The target is an outer membrane lipoprotein BamD-like domain-containing protein from Planctomycetota.

Target sequence: MVLEKHDYKTSSTKLKSVVDKYPKSGIAPEAQYWLGVSEYKATHNVDALLNAWRKIMNDYPNSIWADKVSFAF

Starting nanobody, numbered sequentially along the chain: QVQLQESGGGLVQPGGSLRLSCAASGSIISINWMGWYRQAPGKQREPVAISYTDGSTNYAEPVKGRFTISRDNAQNKVYLQMNSLKPEDTAVYYCWLLDLEYFEYSWGQGTQVTVSS

In silico complex, binder last:
């Protein structure tokens, strides 16, 4: 999976597939992070970003990605 | 790329007040979040307050009702008014910025707040 920000709609589909198919993988927290970013960039909806990032805190609380998004809450 | 300059920390007695300031300079993207974290000795850093671009805010539970974040969008400054200070508020307070275009984080150097009798 390419974790890049070039095509946010296409990236959202790929990133969601990573999280759905490999939720326990080491890259799943990072994929969830960029999924939130991709959904925000596609919609300009801050709630979409925050909803996606809250899942990181809930599902991956020990990940450095949970720490990275914690300021938003 | 973005530099954060904090000020306003110091020593204060319980029940006192302090006002922290943070100025952002450099290549600032106008759509950004700014806020404050703190880290007490031997503890993990914790969020304190954040100001979203649309003017809405969020506060950590221990500071609700006592601390107020505000910002000056024209000058890219954020402030933290801290009232009714308690010894447990003693920490290094860090200013923070996230731009919402490139999702790049910036952190200040921290300012010490000490609340003791």
């Amino acid at each position: 999976m390419v974790l890049e920000k070039h095509d946010y709609k296409t990236s959202s589909t790929k990133l969601k597939s990573v999280v759905d198919k490999y939720p326990k993988s080491g890259i799943a927290p990072e994929a969830q992070y960029w999924l939130g970013v991709s959904e925000y960039k596609a919609t300009h909806n801050v709630d979409a970003l925050l909803n996606a990032w809250r899942k990181i805190m809930n599902d991956y609380p020990n990940s450095i990605w949970a720490d990275k998004v914690s300021f938003a809450f | 790329q973005v530099q954060l300059q904090e000020s306003g920390g110091g020593l204060v007695q319980p029940g006192g007040s302090l006002r922290l300031s943070c100025a952002a300079s450099g290549s600032i993207i106008s759509i950004n979040w700014m806020g404050w974290y703190r880290q007490a000795p031997g503890k993990q850093r914790e969020p304190v307050a954040i100001s979203y671009t649309d003017g809405s805010t969020n506060y950590a539970e221990p500071v609700k009702g006592r601390f107020t974040i505000s910002r000056d969008n024209a000058q890219n400054k954020v402030y933290l008014q801290m009232n009714s200070l308690k010894p447990e508020d003693t920490a290094v307070y860090y200013c923070w910025l996230l731009d919402l275009e490139y999702f790049e984080y910036s952190w200040g150097q921290g300012t010490q707040v000490t609340v003791s009798s």

Every structure and binding outcome here comes from computation rather than experiment.

We begin with Ile31→Asp in the binder's CDR1, where isoleucine only grazes the target's Tyr40. Assuming the binder acquires this change, the complex is predicted to be more stable, so we have a new incumbent. The aspartate makes no lasting contact, but CDR2 now meets the target's Val46 and Phe73. The benefit may be indirect, through how the neighbouring loop settles.

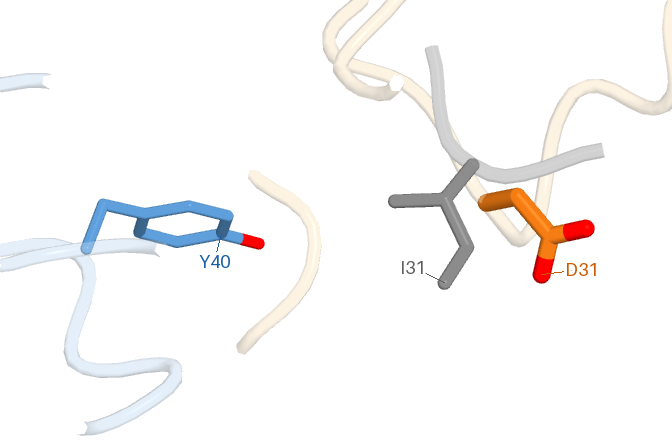
Ile31→Asp near the target's Tyr40, with the old side chain gray, the new one orange and target residues blue. Each close-up shows one of several predicted models, with close polar atoms joined by dashes; a bond that most other predictions lack is treated as absent in the text.

Next come Ile50→Pro in CDR2 and Phe103→Leu in CDR3. The isoleucine rests on the target's Ala72 and Phe73, the phenylalanine on its Val37, Lys41, Leu49 and Trp53. The predicted outcome, against the incumbent, is a loss. Proline keeps only Ala72 and leucine only Val37. Both give up nonpolar packing, so either could be responsible.

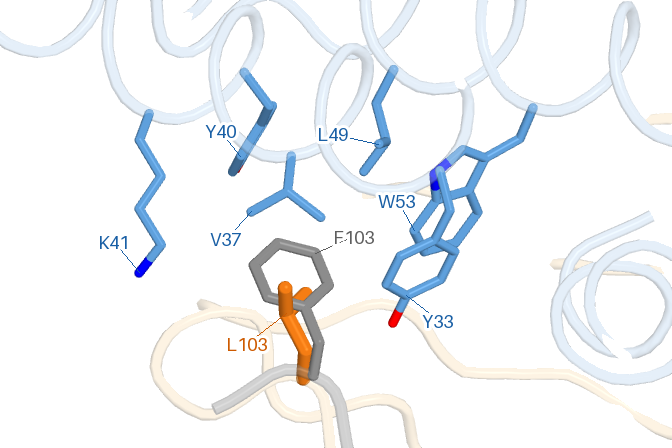
Phe103→Leu among the target's Val37, Lys41, Leu49 and Trp53.

Now take Ile29→Phe in CDR1 with Thr53→Asn in CDR2. Ile29 has no regular partner, and Thr53 just brushes the target's Tyr40 and Val46. Per the model, binding moves upward, and both changes are carried forward. Phe29 still makes no stable contact, but Asn53 and the binder's Asp31 both hydrogen-bond to Tyr40, and its Trp33 packs against the target's Trp53. Polar partners plausibly suit that tyrosine, though this step cannot divide the credit.

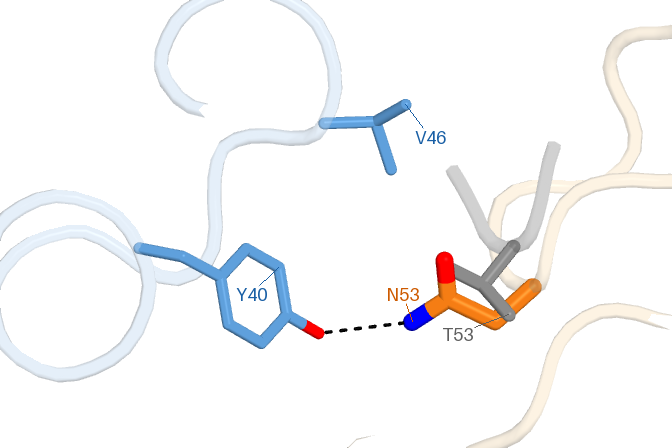
Thr53→Asn beside the target's Tyr40 and Val46.

In CDR3, we try Leu98→Tyr and Leu100→Gln, replacing leucines that lie against the target's Trp53 and Tyr40, respectively. With both changes, the complex is expected to be far less stable. The model cannot place this binder with confidence, so we have no new contacts to read. Extra bulk at 98 or polarity at 100 might be the trouble.

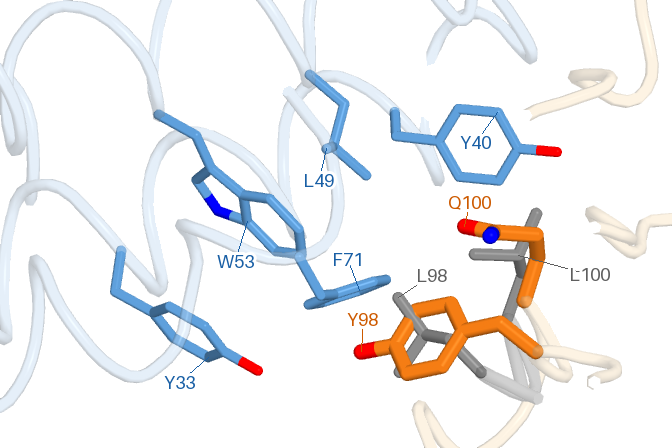
Leu98→Tyr and Leu100→Gln, with the target's Tyr40 and Trp53.

Further along CDR3 is Tyr105→Gln. The tyrosine packs against the target's Lys68 and Phe71 and hydrogen-bonds to the Lys68 backbone. The computed result is a large loss. Glutamine scarcely reaches Phe71, and although other binder residues gain contacts there, the framework's Arg45 loses its salt bridge to the target's Asp67. The ring probably supplies a packing surface that a flexible amide cannot.

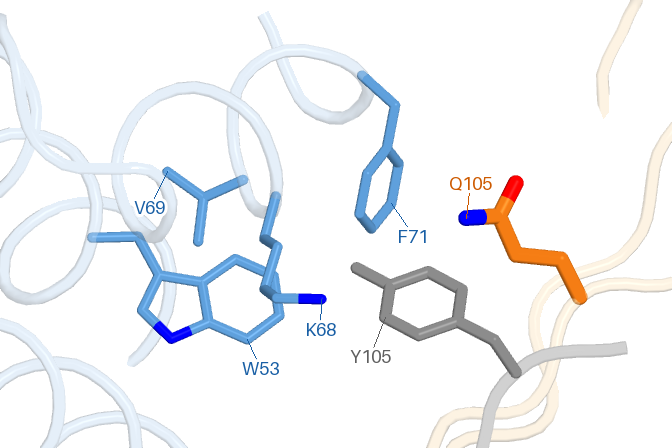
Tyr105→Gln near the target's Lys68 and Phe71.

We return to CDR2 for Asn53→Phe, where asparagine hydrogen-bonds to the target's Tyr40. Modelled binding goes down relative to the incumbent. Phenylalanine finds no steady partner, and the binder's Asp31 lets go of Tyr40 too. This suggests that asparagine supports a small polar network, which a ring with no donor or acceptor cannot join.

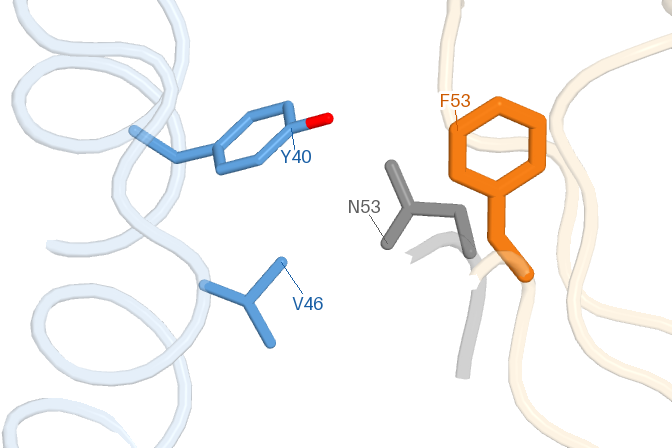
Asn53→Phe beside the target's Tyr40 and Val46.

Consider Tyr52→Leu in CDR2 together with Glu101→Ala in CDR3. Tyr52 covers the target's Val46 and Leu50 and hydrogen-bonds to its Ala72 backbone. Glu101 holds the target's Lys41 through a salt bridge and a backbone hydrogen bond. Given these changes, the predicted complex is less stable, and the incumbent stays. Leucine only skims Val46 and Leu50 and has no hydroxyl for Ala72, while alanine keeps just the backbone bond. Either loss could matter.

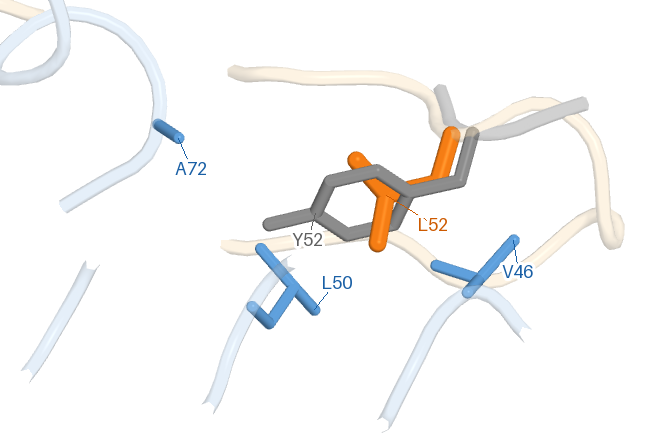
Tyr52→Leu with the target's Val46, Leu50 and Ala72.

The next step is Leu98→Asp, at the CDR3 leucine that leans on the target's Trp53. Compared with the incumbent, the predicted outcome is a heavy loss. The binder adopts a different pose, in which aspartate hydrogen-bonds to the target's Tyr33, touches its Trp34 and forms a salt bridge with its Lys68. Attractive as those contacts sound, the likely lesson is that the original pose tolerates a charge against Trp53 poorly.

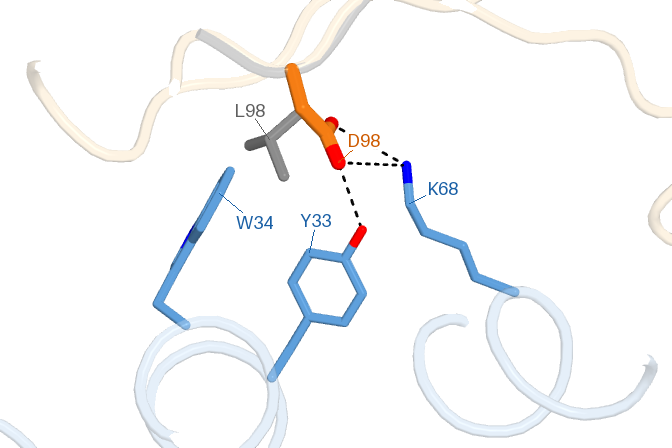
Leu98→Asp with the target's Tyr33, Trp34 and Lys68, the old binder laid onto the variant's pose.

Now Tyr105→Trp, again replacing the tyrosine that sits on the target's Lys68 and Phe71. According to the model, binding moves up, and this design becomes the incumbent. Tryptophan keeps both packing partners, extends to the target's Trp53 and Val69, and hydrogen-bonds to its Tyr33. Nearby, the binder's Trp96 gains contact with the target's Ala72. The larger ring seems to fill this site more completely while still offering a hydrogen-bond donor.

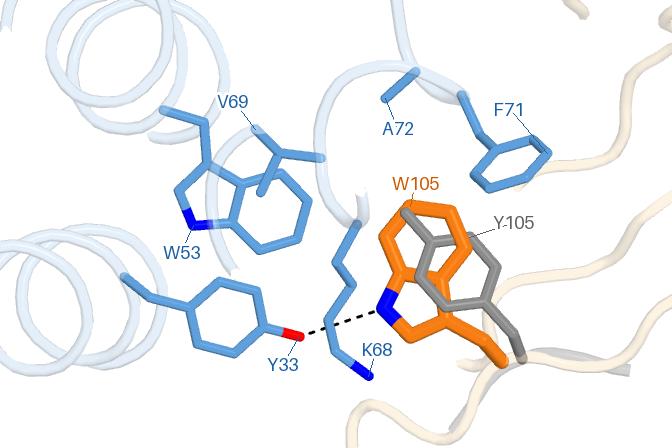
Tyr105→Trp among the target's Tyr33, Trp53, Lys68, Val69 and Phe71.

We then pair Trp33→Tyr in CDR1 with Leu100→Ala in CDR3. Trp33 spans the target's Val46, Leu49, Leu50, Trp53 and Ala72. Leu100 packs on the target's Tyr40 and makes a backbone hydrogen bond to its Lys41. If the binder takes both, the complex is predicted to be much less stable. No reliable pose emerges. Each change shrinks a hydrophobic side chain, which may be the cause, but we cannot separate them.

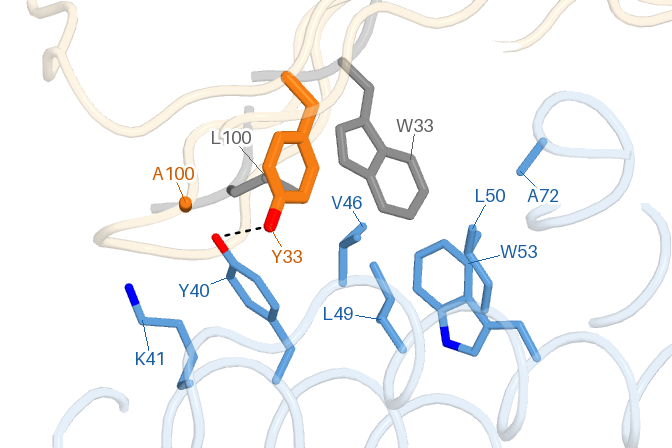
Trp33→Tyr and Leu100→Ala, with the target's Tyr40, Lys41, Val46, Leu49, Leu50, Trp53 and Ala72.

With Phe103→Arg, we replace the CDR3 ring that lies among the target's Val37, Tyr40, Lys41, Leu49 and Trp53. The computed outcome is a large loss, and the model settles on no convincing arrangement. Arginine would bring a positive charge into a mostly nonpolar patch beside a lysine, which is probably costly.

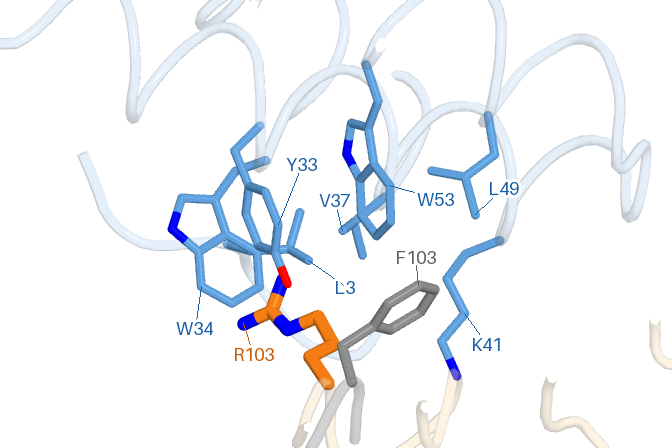
Phe103→Arg laid onto the incumbent's pose, near the target's Val37, Lys41, Leu49 and Trp53.

Next is Trp105→Arg. The tryptophan bonds to the target's Tyr33 and packs against its Trp53, Lys68, Val69 and Phe71. Predicted binding moves sharply downward. Arginine still touches Lys68 and Phe71 and hydrogen-bonds to the Lys68 backbone, but it puts like charges close together. The binder's Arg45 also loses its bonds to the target's Asp67 and Ser70. Repulsion probably compounds the loss of the ring.

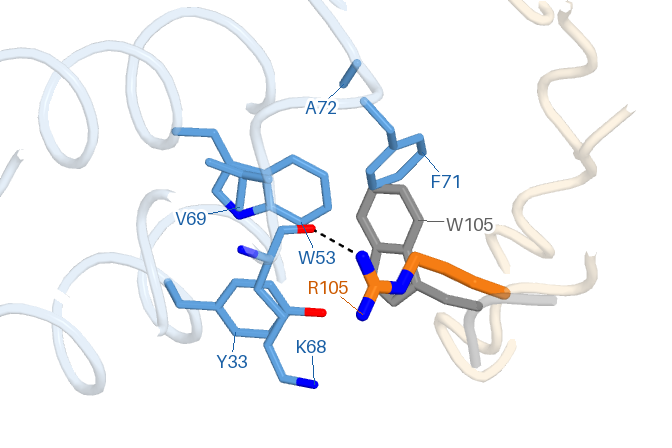
Trp105→Arg among the target's Tyr33, Trp53, Lys68, Val69 and Phe71.

Now we combine Asn53→Tyr with Leu98→Asp. The asparagine bonds to the target's Tyr40, and the leucine contacts its Trp53. Should the binder acquire both, the complex is expected to be far less stable. Its placement is too uncertain to interpret. Since Leu98→Asp was already very costly alone, we learn little about tyrosine at 53.

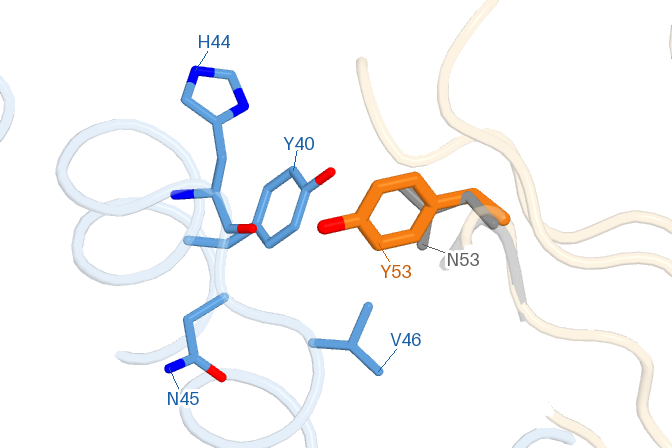
Asn53→Tyr laid onto the incumbent's pose, near the target's Tyr40, His44, Asn45 and Val46.

Then comes Trp105→Leu, at the ring that reaches from the target's Tyr33 and Trp53 to its Lys68, Val69 and Phe71. Against the incumbent, the modelled outcome is a loss. Leucine retains only Phe71, and the binder's Arg45 again releases the target's Asp67 and Ser70. Taken with the other variants here, this suggests that hydrophobicity alone is insufficient and a broad aromatic face matters.

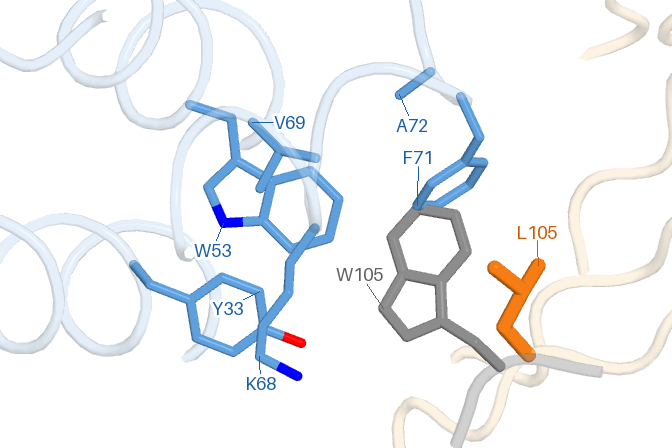
Trp105→Leu among the target's Tyr33, Trp53, Lys68, Val69 and Phe71.

Glu101→Asp shortens the CDR3 side chain that forms a salt bridge with the target's Lys41. Per the model, binding moves neither up nor down to speak of, and the incumbent stays. Aspartate loses the bridge but keeps the backbone hydrogen bond. The bridge therefore seems to add little, which makes Tyr52→Leu the likelier source of the earlier loss alongside Glu101→Ala.

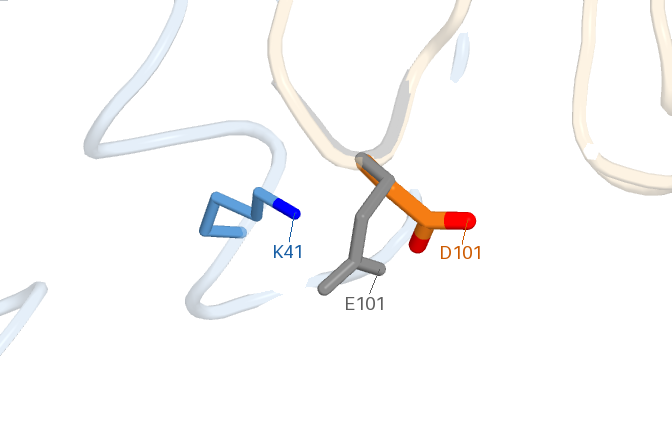
Glu101→Asp beside the target's Lys41.

In CDR2, we try Asp54→Ile and Asn58→Ile. Asp54 rests on the target's Val46, and Asn58 hydrogen-bonds to its Phe73 backbone. With these changes, the complex is predicted to be about as stable as before, and neither is kept. Ile54 still packs on Val46, while Ile58 hardly meets Phe73. The binder's Asp31 loses the target's Tyr40, and its Tyr52 loses Val46. The contacts do not explain why this costs so little.

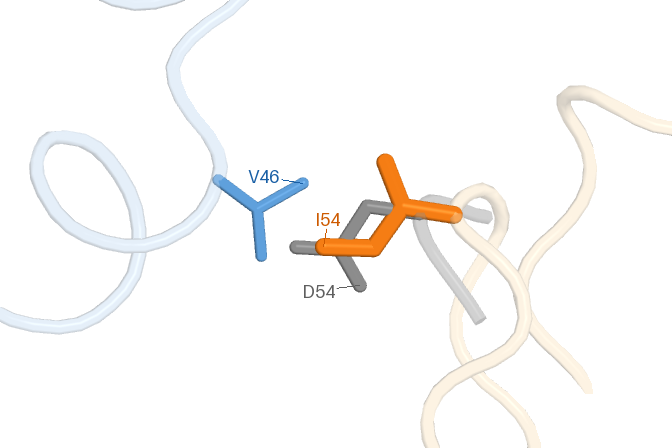
Asp54→Ile beside the target's Val46.

The best design overall carries Ile29→Phe, Ile31→Asp, Thr53→Asn and Tyr105→Trp. It is predicted to bind far better than the starting nanobody, with a confidently modelled interface.

Final sequence: QVQLQESGGGLVQPGGSLRLSCAASGSIFSDNWMGWYRQAPGKQREPVAISYNDGSTNYAEPVKGRFTISRDNAQNKVYLQMNSLKPEDTAVYYCWLLDLEYFEWSWGQGTQVTVSS

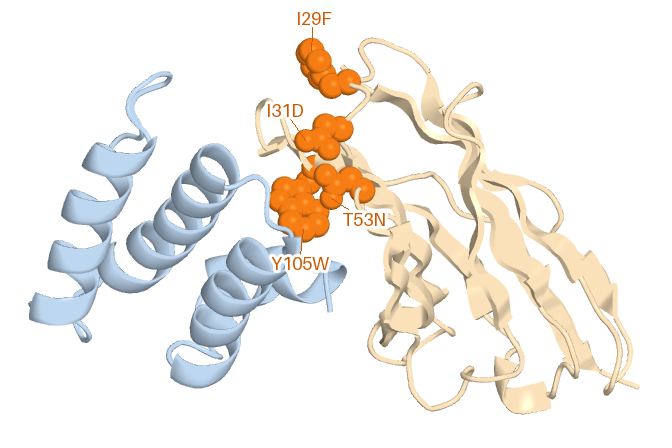
The whole final complex, with the target pale blue, the binder pale orange and the side chains that differ from the start as orange spheres.

So what does this target want? The predictions favor large aromatic and nonpolar side chains over its helical surface around Leu49, Trp53 and Phe71. On the binder, that means tryptophan at 105, with tyrosine the next best tried, phenylalanine at 103 and leucine at 98. They also favor keeping Trp33, Ile50, Tyr52 and Leu100, though each was changed only alongside another residue.

Around that core, the predictions favor a small polar side chain at binder position 53, where asparagine joins Asp31 in bonding to the target's Tyr40. The binder's Arg45 was never changed, but its hold on the target's Asp67 disappears in each weaker variant at 105. Positions 101, 54 and 58 look more forgiving.

What the predictions advise against is a charge at 98, 103 or 105, a smaller or nonaromatic side chain at 105, and phenylalanine at 53. On this surface, they favor preserving broad packing over trading it for a new salt bridge.